Walking a minibinder across the face of an SgcJ/EcaC family oxidoreductase

The starting design was a 74-residue helical minibinder, set against an SgcJ/EcaC family oxidoreductase from Pyxidicoccus (the target sequence may be a single domain of it). Every pose and every binding outcome described here was computed by a model, and none was measured.

Target sequence: MNTTTTDERLLRERVHHMFDAWNRGNGYEYASFYSEDCDYVAFDGRHLKGRRANAELHQELFDGFFLRGSRIEGDVESVRFVSPELAIVHAAGGVKLRWQKKLPHGRRSRQTLVAVKRDGAWEFTAFHNTRIQPTRGLGLHRILLMLGRK
Starting design: MEELKKRIYDLLFELKFIGFTNEERPEIVKALIKNFKEERKKVDEEDERKLLSQVIKALKNNLEGLQEFLRRIN

The two are predicted to dock like this:
Amino acid sequence: MNTTTTDERLLRERVHHMFDAWNRGNGYEYASFYSEDCDYVAFDGRHLKGRRANAELHQELFDGFFLRGSRIEGDVESVRFVSPELAIVHAAGGVKLRWQKKLPHGRRSRQTLVAVKRDGAWEFTAFHNTRIQPTRGLGLHRILLMLGRK
Amino acid sequence: MEELKKRIYDLLFELKFIGFTNEERPEIVKALIKNFKEERKKVDEEDERKLLSQVIKALKNNLEGLQEFLRRIN
Repeated sequence: MNTTTTDERLLRERVHHMFDAWNRGNGYEYASFYSEDCDYVAFDGRHLKGRRANAELHQELFDGFFLRGSRIEGDVESVRFVSPELAIVHAAGGVKLRWQKKLPHGRRSRQTLVAVKRDGAWEFTAFHNTRIQPTRGLGLHRILLMLGRK
Repeated sequence: MEELKKRIYDLLFELKFIGFTNEERPEIVKALIKNFKEERKKVDEEDERKLLSQVIKALKNNLEGLQEFLRRIN
């Protein structure tokens, strides 16, 4: 078994364990999958610097109204090794609120994670979340306005 | 009163952080109205009940109306 195959499995598992922590509403456990000096960029561009800021914000949200009882529905799309100790991971999915039966299509997002291997263990040192723009959101009315602009 | 205002303001922060779609807005407004109506039943203070009634009224107009209302009473 080569090291890259084992490391890909570990990274995919780490992403899913991170989702499990979200699903338990544990912001400190969720943030523990990130490095102490991580850069976390939310879908709206908000930048959280460091594991503590990440943990505190997410715990506050999980104790709040909307994200309490929420679940992540998502999966890893790819793992690419830049070097034996540096990987780029892409995931996709989104957060389903406790009263929603289905993840709203318009809130689906894609994540880029930068993973580093330090002292034999992988951790995420950067996270960037981007909303996936659905093509169905571009209505015929908007297309006609663009074509007939006067 | 200050605790209530902070809880309401924190909900606006949550809304911004989650970034609800236009398709979700009626569902979200309904959930918020239900939440504030239930909270109003538990609050004894007249001024706090009045604030909650104003929040509910603003929500019935739209989320933008609530944001503007809360900014004015900051």

The binder sat on the target mainly through its first two helices and the short loop between them. Helix 1 laid L11, E14, L15, F17 and I18 along a greasy stretch of the target around L61, F65, F66 and L67, and F13 reached R46, L57 and L61. The side chain of E14 also hydrogen-bonded to the target's backbone at F65 and F66. In the loop, the backbone of I18 and G19 hydrogen-bonded to the target's R131, F20 lay against F66 and L97, and T21 met G106. On helix 2, E24 formed a salt bridge with the target's R107, E27 hydrogen-bonded to W99 and Q100, and I28, A31, L32 and N35 covered parts of F65, F66 and W99. One awkward spot was D10, which sat near the target's E60, a residue of the same charge. Each trial below was built on the best design so far and compared with it.

1. Here is the call for K16->V with T21->S: predicted binding was far down, and the best design so far stayed as it was. K16, on helix 1, had made only light contact with the target's F43 and D44, while T21, in the loop, had rested against G106. With both mutations in place, the model could not settle on a placement for the binder, so there were no new contacts to read. Valine cannot offer a positive charge to D44, which may have mattered, but the trial did not separate the two mutations.

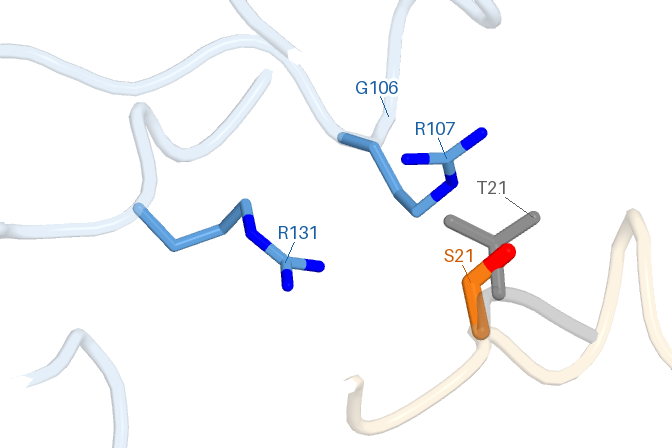
T21->S near the target's G106, R107 and R131, with the old side chain in gray, the new one in orange and the target in blue, laid onto the earlier design's pose. Throughout, dashed lines are the polar contacts of just the one model drawn; only those that persist from model to model count as bonds in the text.

2. For the E14->G variant, predicted affinity for the target fell relative to the best design so far, and the mutation was not kept. E14, on helix 1, had touched G64 and F66 and hydrogen-bonded through its side chain to the backbone of F65 and F66. Glycine left only a faint contact with L61 and F66. Elsewhere, E27 lost its hydrogen bond to Q100 and A31 came away from W99. The likely reason is that glycine has no side chain with which to replace those hydrogen bonds.

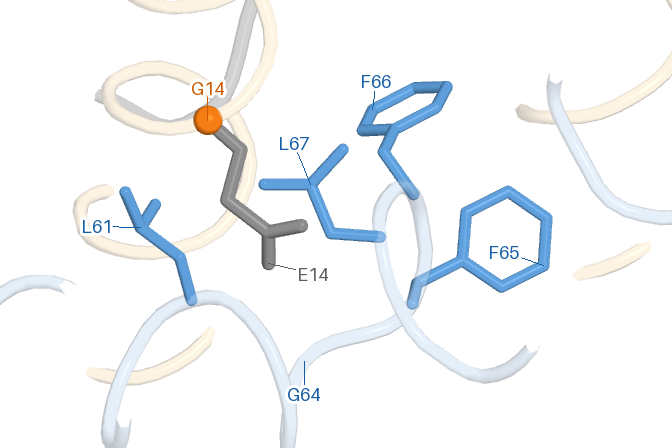
E14->G, with the target's L61, G64, F65, F66 and L67.

3. Together, L15->I, A31->L and L63->F rendered the binder more potent, by prediction, at binding the target, and all three were carried forward. On helix 1, I15 kept the contact with F66 that L15 had made. On helix 2, L31 held on to W99, as A31 had, and added F65. Residue 63, on helix 4, had no steady contact with the target before or after. There were small costs elsewhere, as F17 lost L57 and E27 lost its hydrogen bond to Q100. The larger greasy side chain at position 31 probably covered more of the target's aromatic surface, though the trial could not assign the gain to any one mutation.

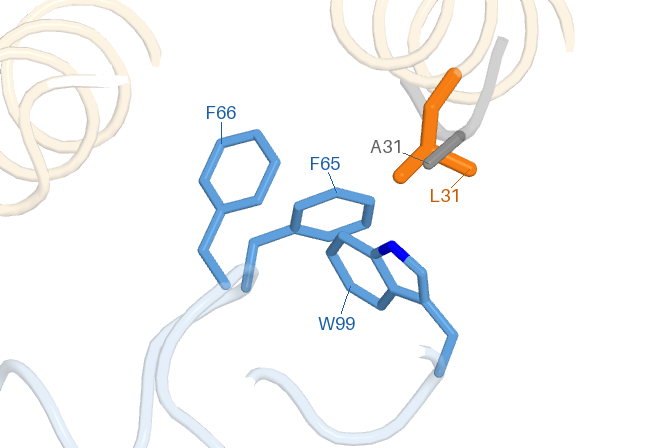
A31->L, with the target's F65, F66 and W99.

4. From what the model said, F13->L with I28->A likely enhanced binding, and both mutations were carried forward. The contacts at the two sites did not grow. F13, on helix 1, had lain against R46, L57 and L61, whereas L13 only grazed R46; A28, on helix 2, still met F66, as I28 had. The additions came from neighbors: E14 now reached L61 and L67, and F63 touched F66. Perhaps two smaller side chains left room for the surrounding residues to sit closer, but which of them helped remains open.

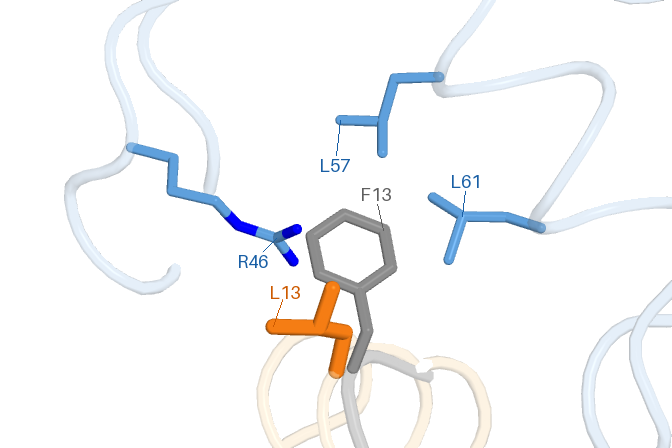
F13->L, with the target's R46, L57 and L61.

5. I18->F was worth a look, because it was predicted to impair binding to the target badly, and it was dropped. I18, at the end of helix 1, had touched F66, L67, L97 and R107 while its backbone hydrogen-bonded to R131. F18 kept L67, L97 and R107 but lost both F66 and the hydrogen bond. The disturbance spread to E14, which lost its contacts with G64 and L67 and its hydrogen bond to the backbone of F65. Phenylalanine is greasy too, so its larger size is the likelier problem.

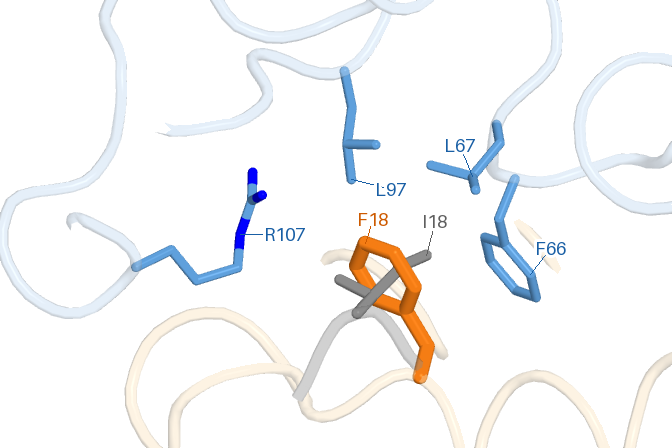
I18->F, with the target's F66, L67, L97 and R107.

6. Seemingly, the affinity of the variant carrying I18->E and F20->L was far lower than that of the best design so far, which therefore stood. I18 had the contacts just described, and F20, in the loop, had lain against F66 and L97. The model found no placement it could trust for the double variant, so all of these were lost from view. Glutamate would have put a charge where a greasy side chain had met greasy neighbors, a probable source of trouble, although the share owed to F20->L could not be told.

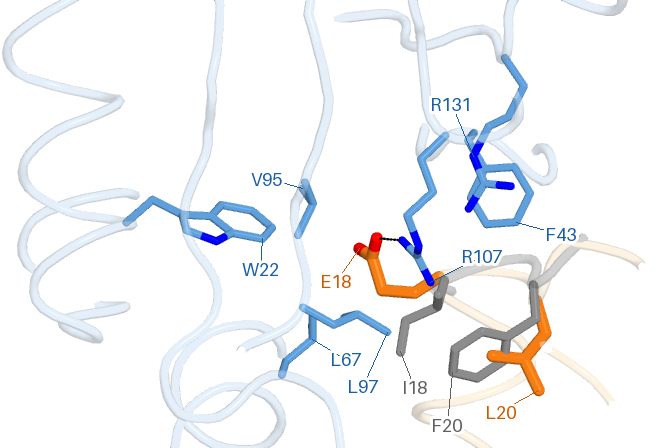
I18->E and F20->L, with the target's L67, L97, R107 and R131 among the residues drawn.

7. Here is the call for F17->P, A28->Q and L31->D together: predicted binding was far down, and none of the three was kept. F17, on helix 1, had nestled among W22, A42, L61 and L67. On helix 2, A28 had touched F66, and L31 had covered F65 and W99. The model gave no dependable placement for the triple variant. Polar glutamine and charged aspartate were probably poor company for those aromatic rings, but the effects of the three mutations could not be pulled apart.

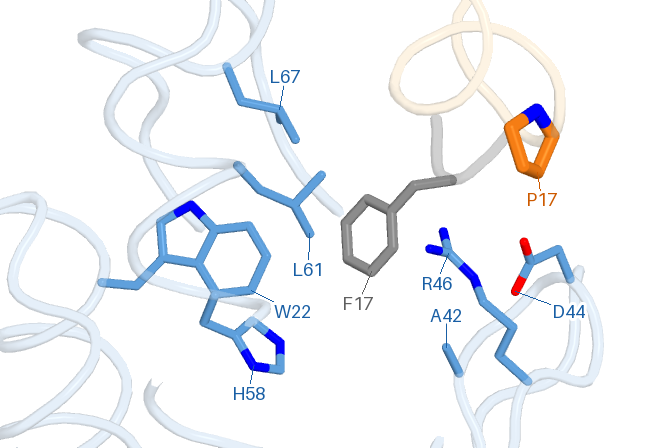
F17->P, laid onto the earlier design's pose, with the target's W22, A42, L61 and L67 among the residues drawn.

8. For the F20->I variant, predicted affinity for the target fell a long way relative to the best design so far, and the mutation was dropped. Where F20 had lain firmly against F66 and L97, I20 made only slight contact with them and with R107. Nearby residues shifted as well: F17 lost W22 and L67 while picking up R46, E14 exchanged L67 for F65, and the backbone of I18 gained a hydrogen bond to R107. Isoleucine is greasy but has no aromatic ring, so the loss of that broad, flat surface may explain the drop.

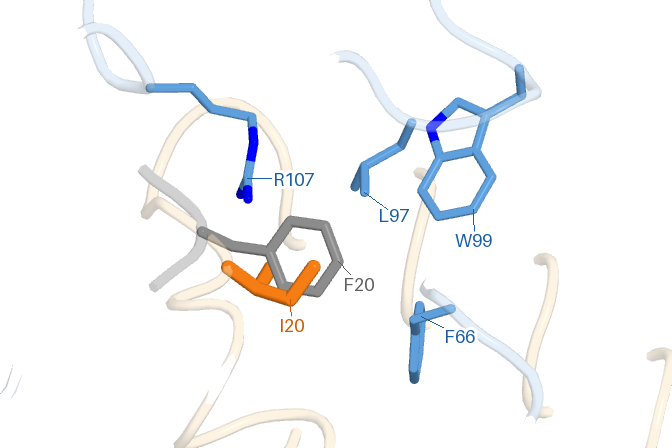
F20->I, with the target's F66, L97, W99 and R107.

9. Together, I18->Y, F20->L and E24->K rendered the binder far less potent, by prediction, at binding the target, and the best design so far was unchanged. I18 and F20 had held the greasy contacts already described. E24, on helix 2, had hydrogen-bonded to Q100, touched P104 and formed a salt bridge with R107. No reliable placement emerged for the triple variant. Lysine would have brought a positive charge toward the positive R107, which probably hurt, but the trial did not isolate it.

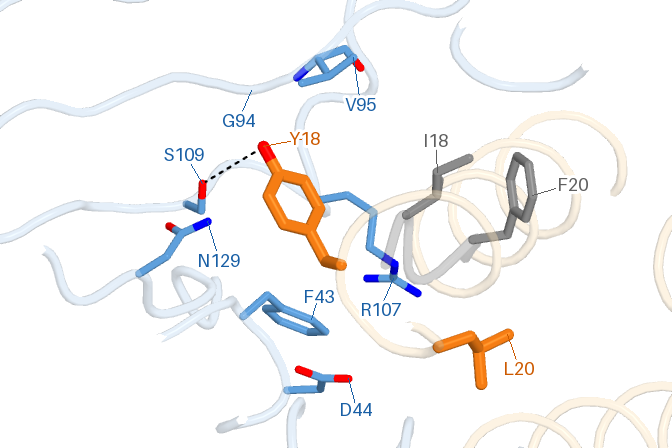
I18->Y and F20->L, with the target's F43, D44, R107 and N129 among the residues drawn.

10. From what the model said, N35->E likely enhanced binding, and the mutation was carried forward. Residue 35, on helix 2, touched the target's F65 both before and after. The recorded changes lay elsewhere: F20 added a contact with W99, and D10 no longer sat close to the like-charged E60. This mutation was made alone, so the predicted gain belongs to it, but the contacts at position 35 do not explain how it arose.

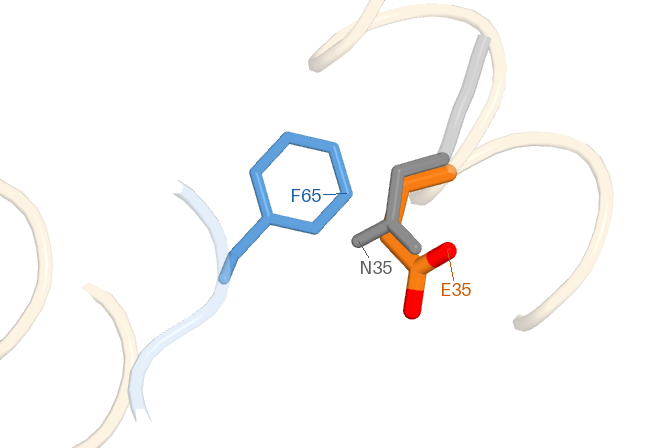
N35->E, with the target's F65.

11. E14->G with E38->K was worth a look, because the pair was predicted to impair binding to the target badly, and neither mutation was kept. By now E14 touched L61, G64, F66 and L67, and its side chain hydrogen-bonded to the backbone of F65, F66 and L67. G14 kept only a trace of contact with L61. Residue 38, on helix 2, had no steady contact with the target in either form. L11 gained F65, but D10 moved back near E60. The loss of the glutamate side chain is the likelier cause, since E14->G had also been predicted to weaken binding when tried alone, though a share for E38->K cannot be excluded.

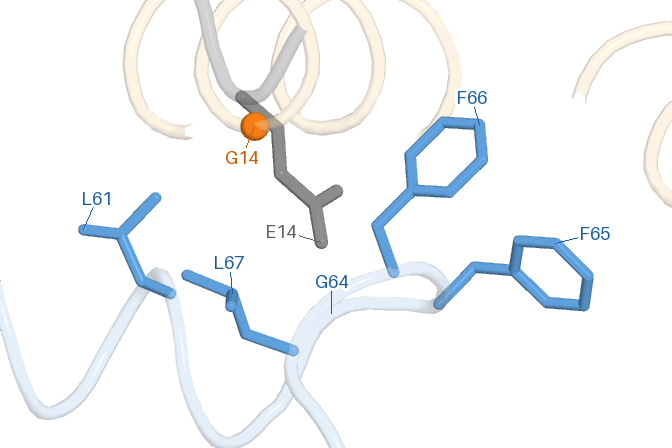
E14->G, with the target's L61, G64, F65, F66 and L67.

12. Seemingly, the affinity of the variant carrying R7->F, D10->S and L51->F was about the same as that of the best design so far, and the three mutations were not carried forward. R7 and D10, on helix 1, had lacked steady contacts; F7 now brushed F65 and S10 brushed E60. Residue 51, on helix 3, stayed clear of the target throughout. L11 gained F65 and L13 gained L57 and E60, while E14 lost L61 and L67. The new contacts at the mutated sites were probably too slight to matter, though opposing effects could also have canceled.

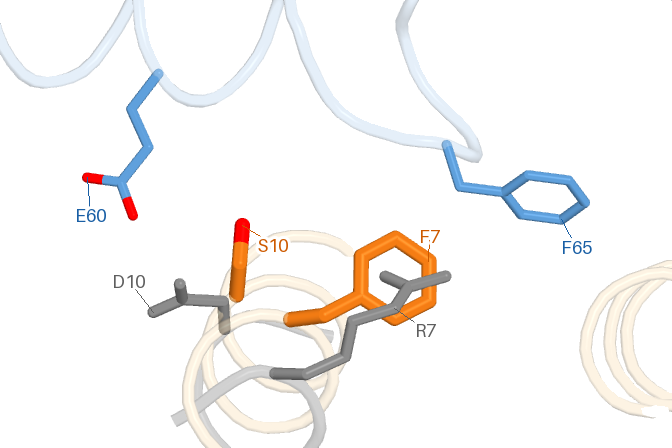
R7->F and D10->S, with the target's E60 and F65.

13. Here is the call for E14->D with I15->Y: predicted binding was far down, and both mutations were dropped. D14 kept its contact with L61 but lost G64, F66, L67 and all the hydrogen bonds that E14 had made to the target's backbone. Y15 still met F66, as I15 had. Further off, F17 lost W22, A28 lost F66, L32 lost F65, and D10 again came near E60. Aspartate carries the same charge as glutamate on a shorter side chain, so it may simply have failed to reach, although the bulkier tyrosine could have contributed.

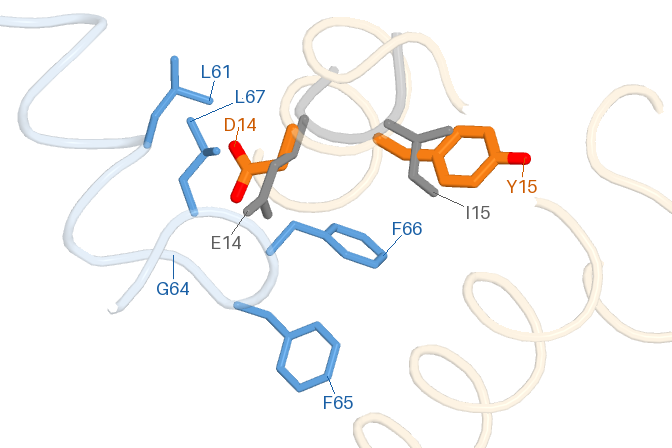
E14->D and I15->Y, with the target's L61, G64, F65, F66 and L67.

14. For the variant carrying E24->D and L32->Y, predicted affinity for the target fell a long way relative to the best design so far, which stayed in place. The sites themselves changed little. D24 kept the hydrogen bond to Q100, the contact with P104 and the salt bridge with R107, and Y32, on helix 2, still covered F65 and F66. Losses appeared nearby: E14 left L67, F20 left W99 and L31 left F65, while L13 gained L57 and L61 and D10 neared E60. These modest shifts do not account for so large a predicted drop, and the two mutations were not separated.

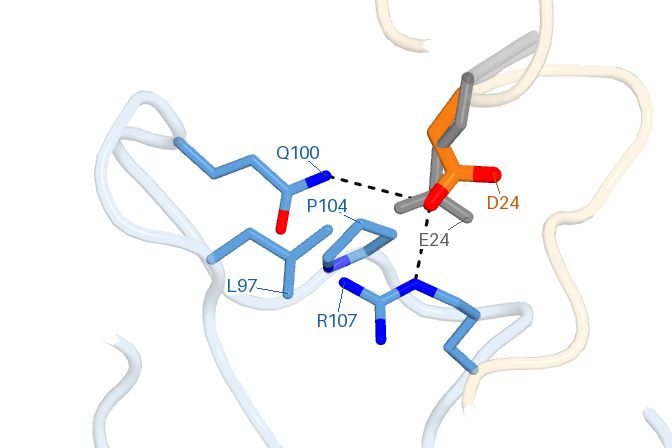
E24->D, with the target's L97, Q100, P104 and R107.

15. Together, E14->V and F20->M rendered the binder far less potent, by prediction, at binding the target, and neither was kept. V14 still touched L61 and F66 but made none of the hydrogen bonds that E14 had made. M20 kept F66 and lost L97 and W99. F17 also came away from W22, and both I18 and A28 came away from F66, while D10 returned to the vicinity of E60. Valine has no polar group to offer the target's backbone, a likely part of the loss, with the missing aromatic ring at position 20 a possible partner.

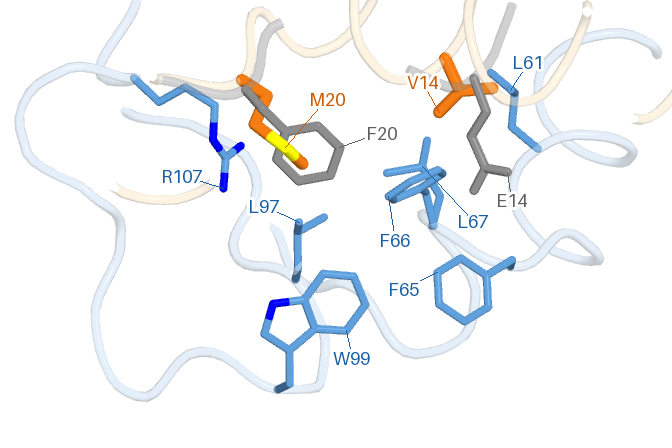
E14->V and F20->M, with the target's L61, F65, F66, L97 and W99 among the residues drawn.

16. From what the model said, L11->I likely had no real effect on binding, and the mutation was not carried forward. L11, on helix 1, had touched F66; I11 touched F66 and F65. K6 gained a salt bridge with E60, D10 moved close to that same residue, and E14 exchanged L61 for F65. Leucine and isoleucine are equally greasy and the same size, which probably explains why the swap made so little difference.

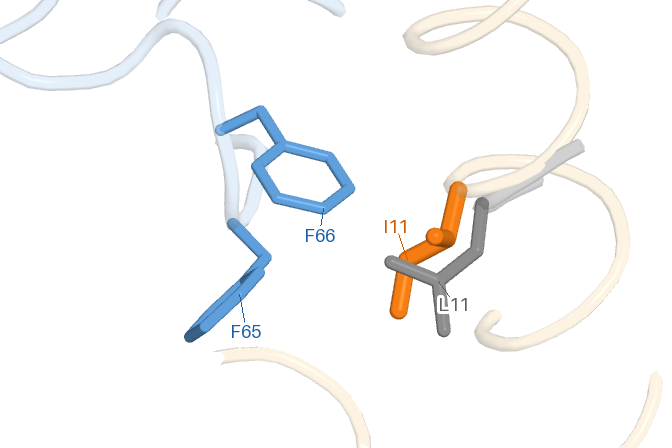
L11->I, with the target's F65 and F66.

The overall best was therefore the design reached with N35->E, which also carried L15->I, A31->L, L63->F, F13->L and I28->A. It was predicted to bind far better than the starting design, with a confidently modelled interface.

Final design: MEELKKRIYDLLLEIKFIGFTNEERPEAVKLLIKEFKEERKKVDEEDERKLLSQVIKALKNNFEGLQEFLRRIN

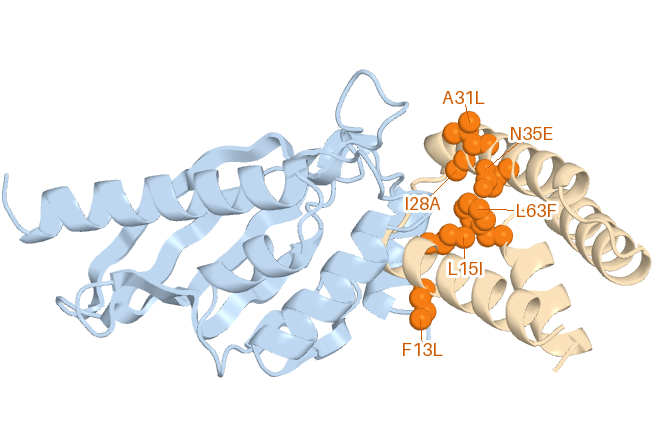
The whole final complex, with the target in pale blue, the binder in pale orange and the side chains that differ from the start shown as orange spheres.

What the predictions favor is a binder that covers the target's greasy F65, F66 and L67 loop while meeting its exposed backbone and charges. Position 14 wants glutamate, whose side chain hydrogen-bonds to that loop's backbone; glycine was predicted to be worse alone, and glycine, aspartate and valine all fared badly in company. Position 18 wants isoleucine: phenylalanine alone was predicted to be much worse, and glutamate and tyrosine appeared only in failing combinations. Position 20 wants phenylalanine, to lie against F66, L97 and W99. Isoleucine alone was a poor substitute, and leucine and methionine did no better in combinations.

Other preferences are less certain. Glutamate at position 24 suits the target's R107, but aspartate and lysine were tried there only alongside other mutations. The same doubt covers F17 among W22, A42, L61 and L67, and K16, which in the final model forms a salt bridge with D44. Leucine at 31, alanine at 28 and leucine at 13 arrived in favorable groups, so their separate worth is unknown. Glutamate at 35 was favored on its own, for reasons the contacts leave unclear. Position 11 accepts either leucine or isoleucine, and the changes at 7, 10 and 51 made little difference as a set.

The predictions advise against trimming the glutamate at 14, enlarging the isoleucine at 18 or giving up the aromatic ring at 20. More tentatively, they also advise against placing polar or charged groups against the target's aromatic patch, or a positive charge beside R107.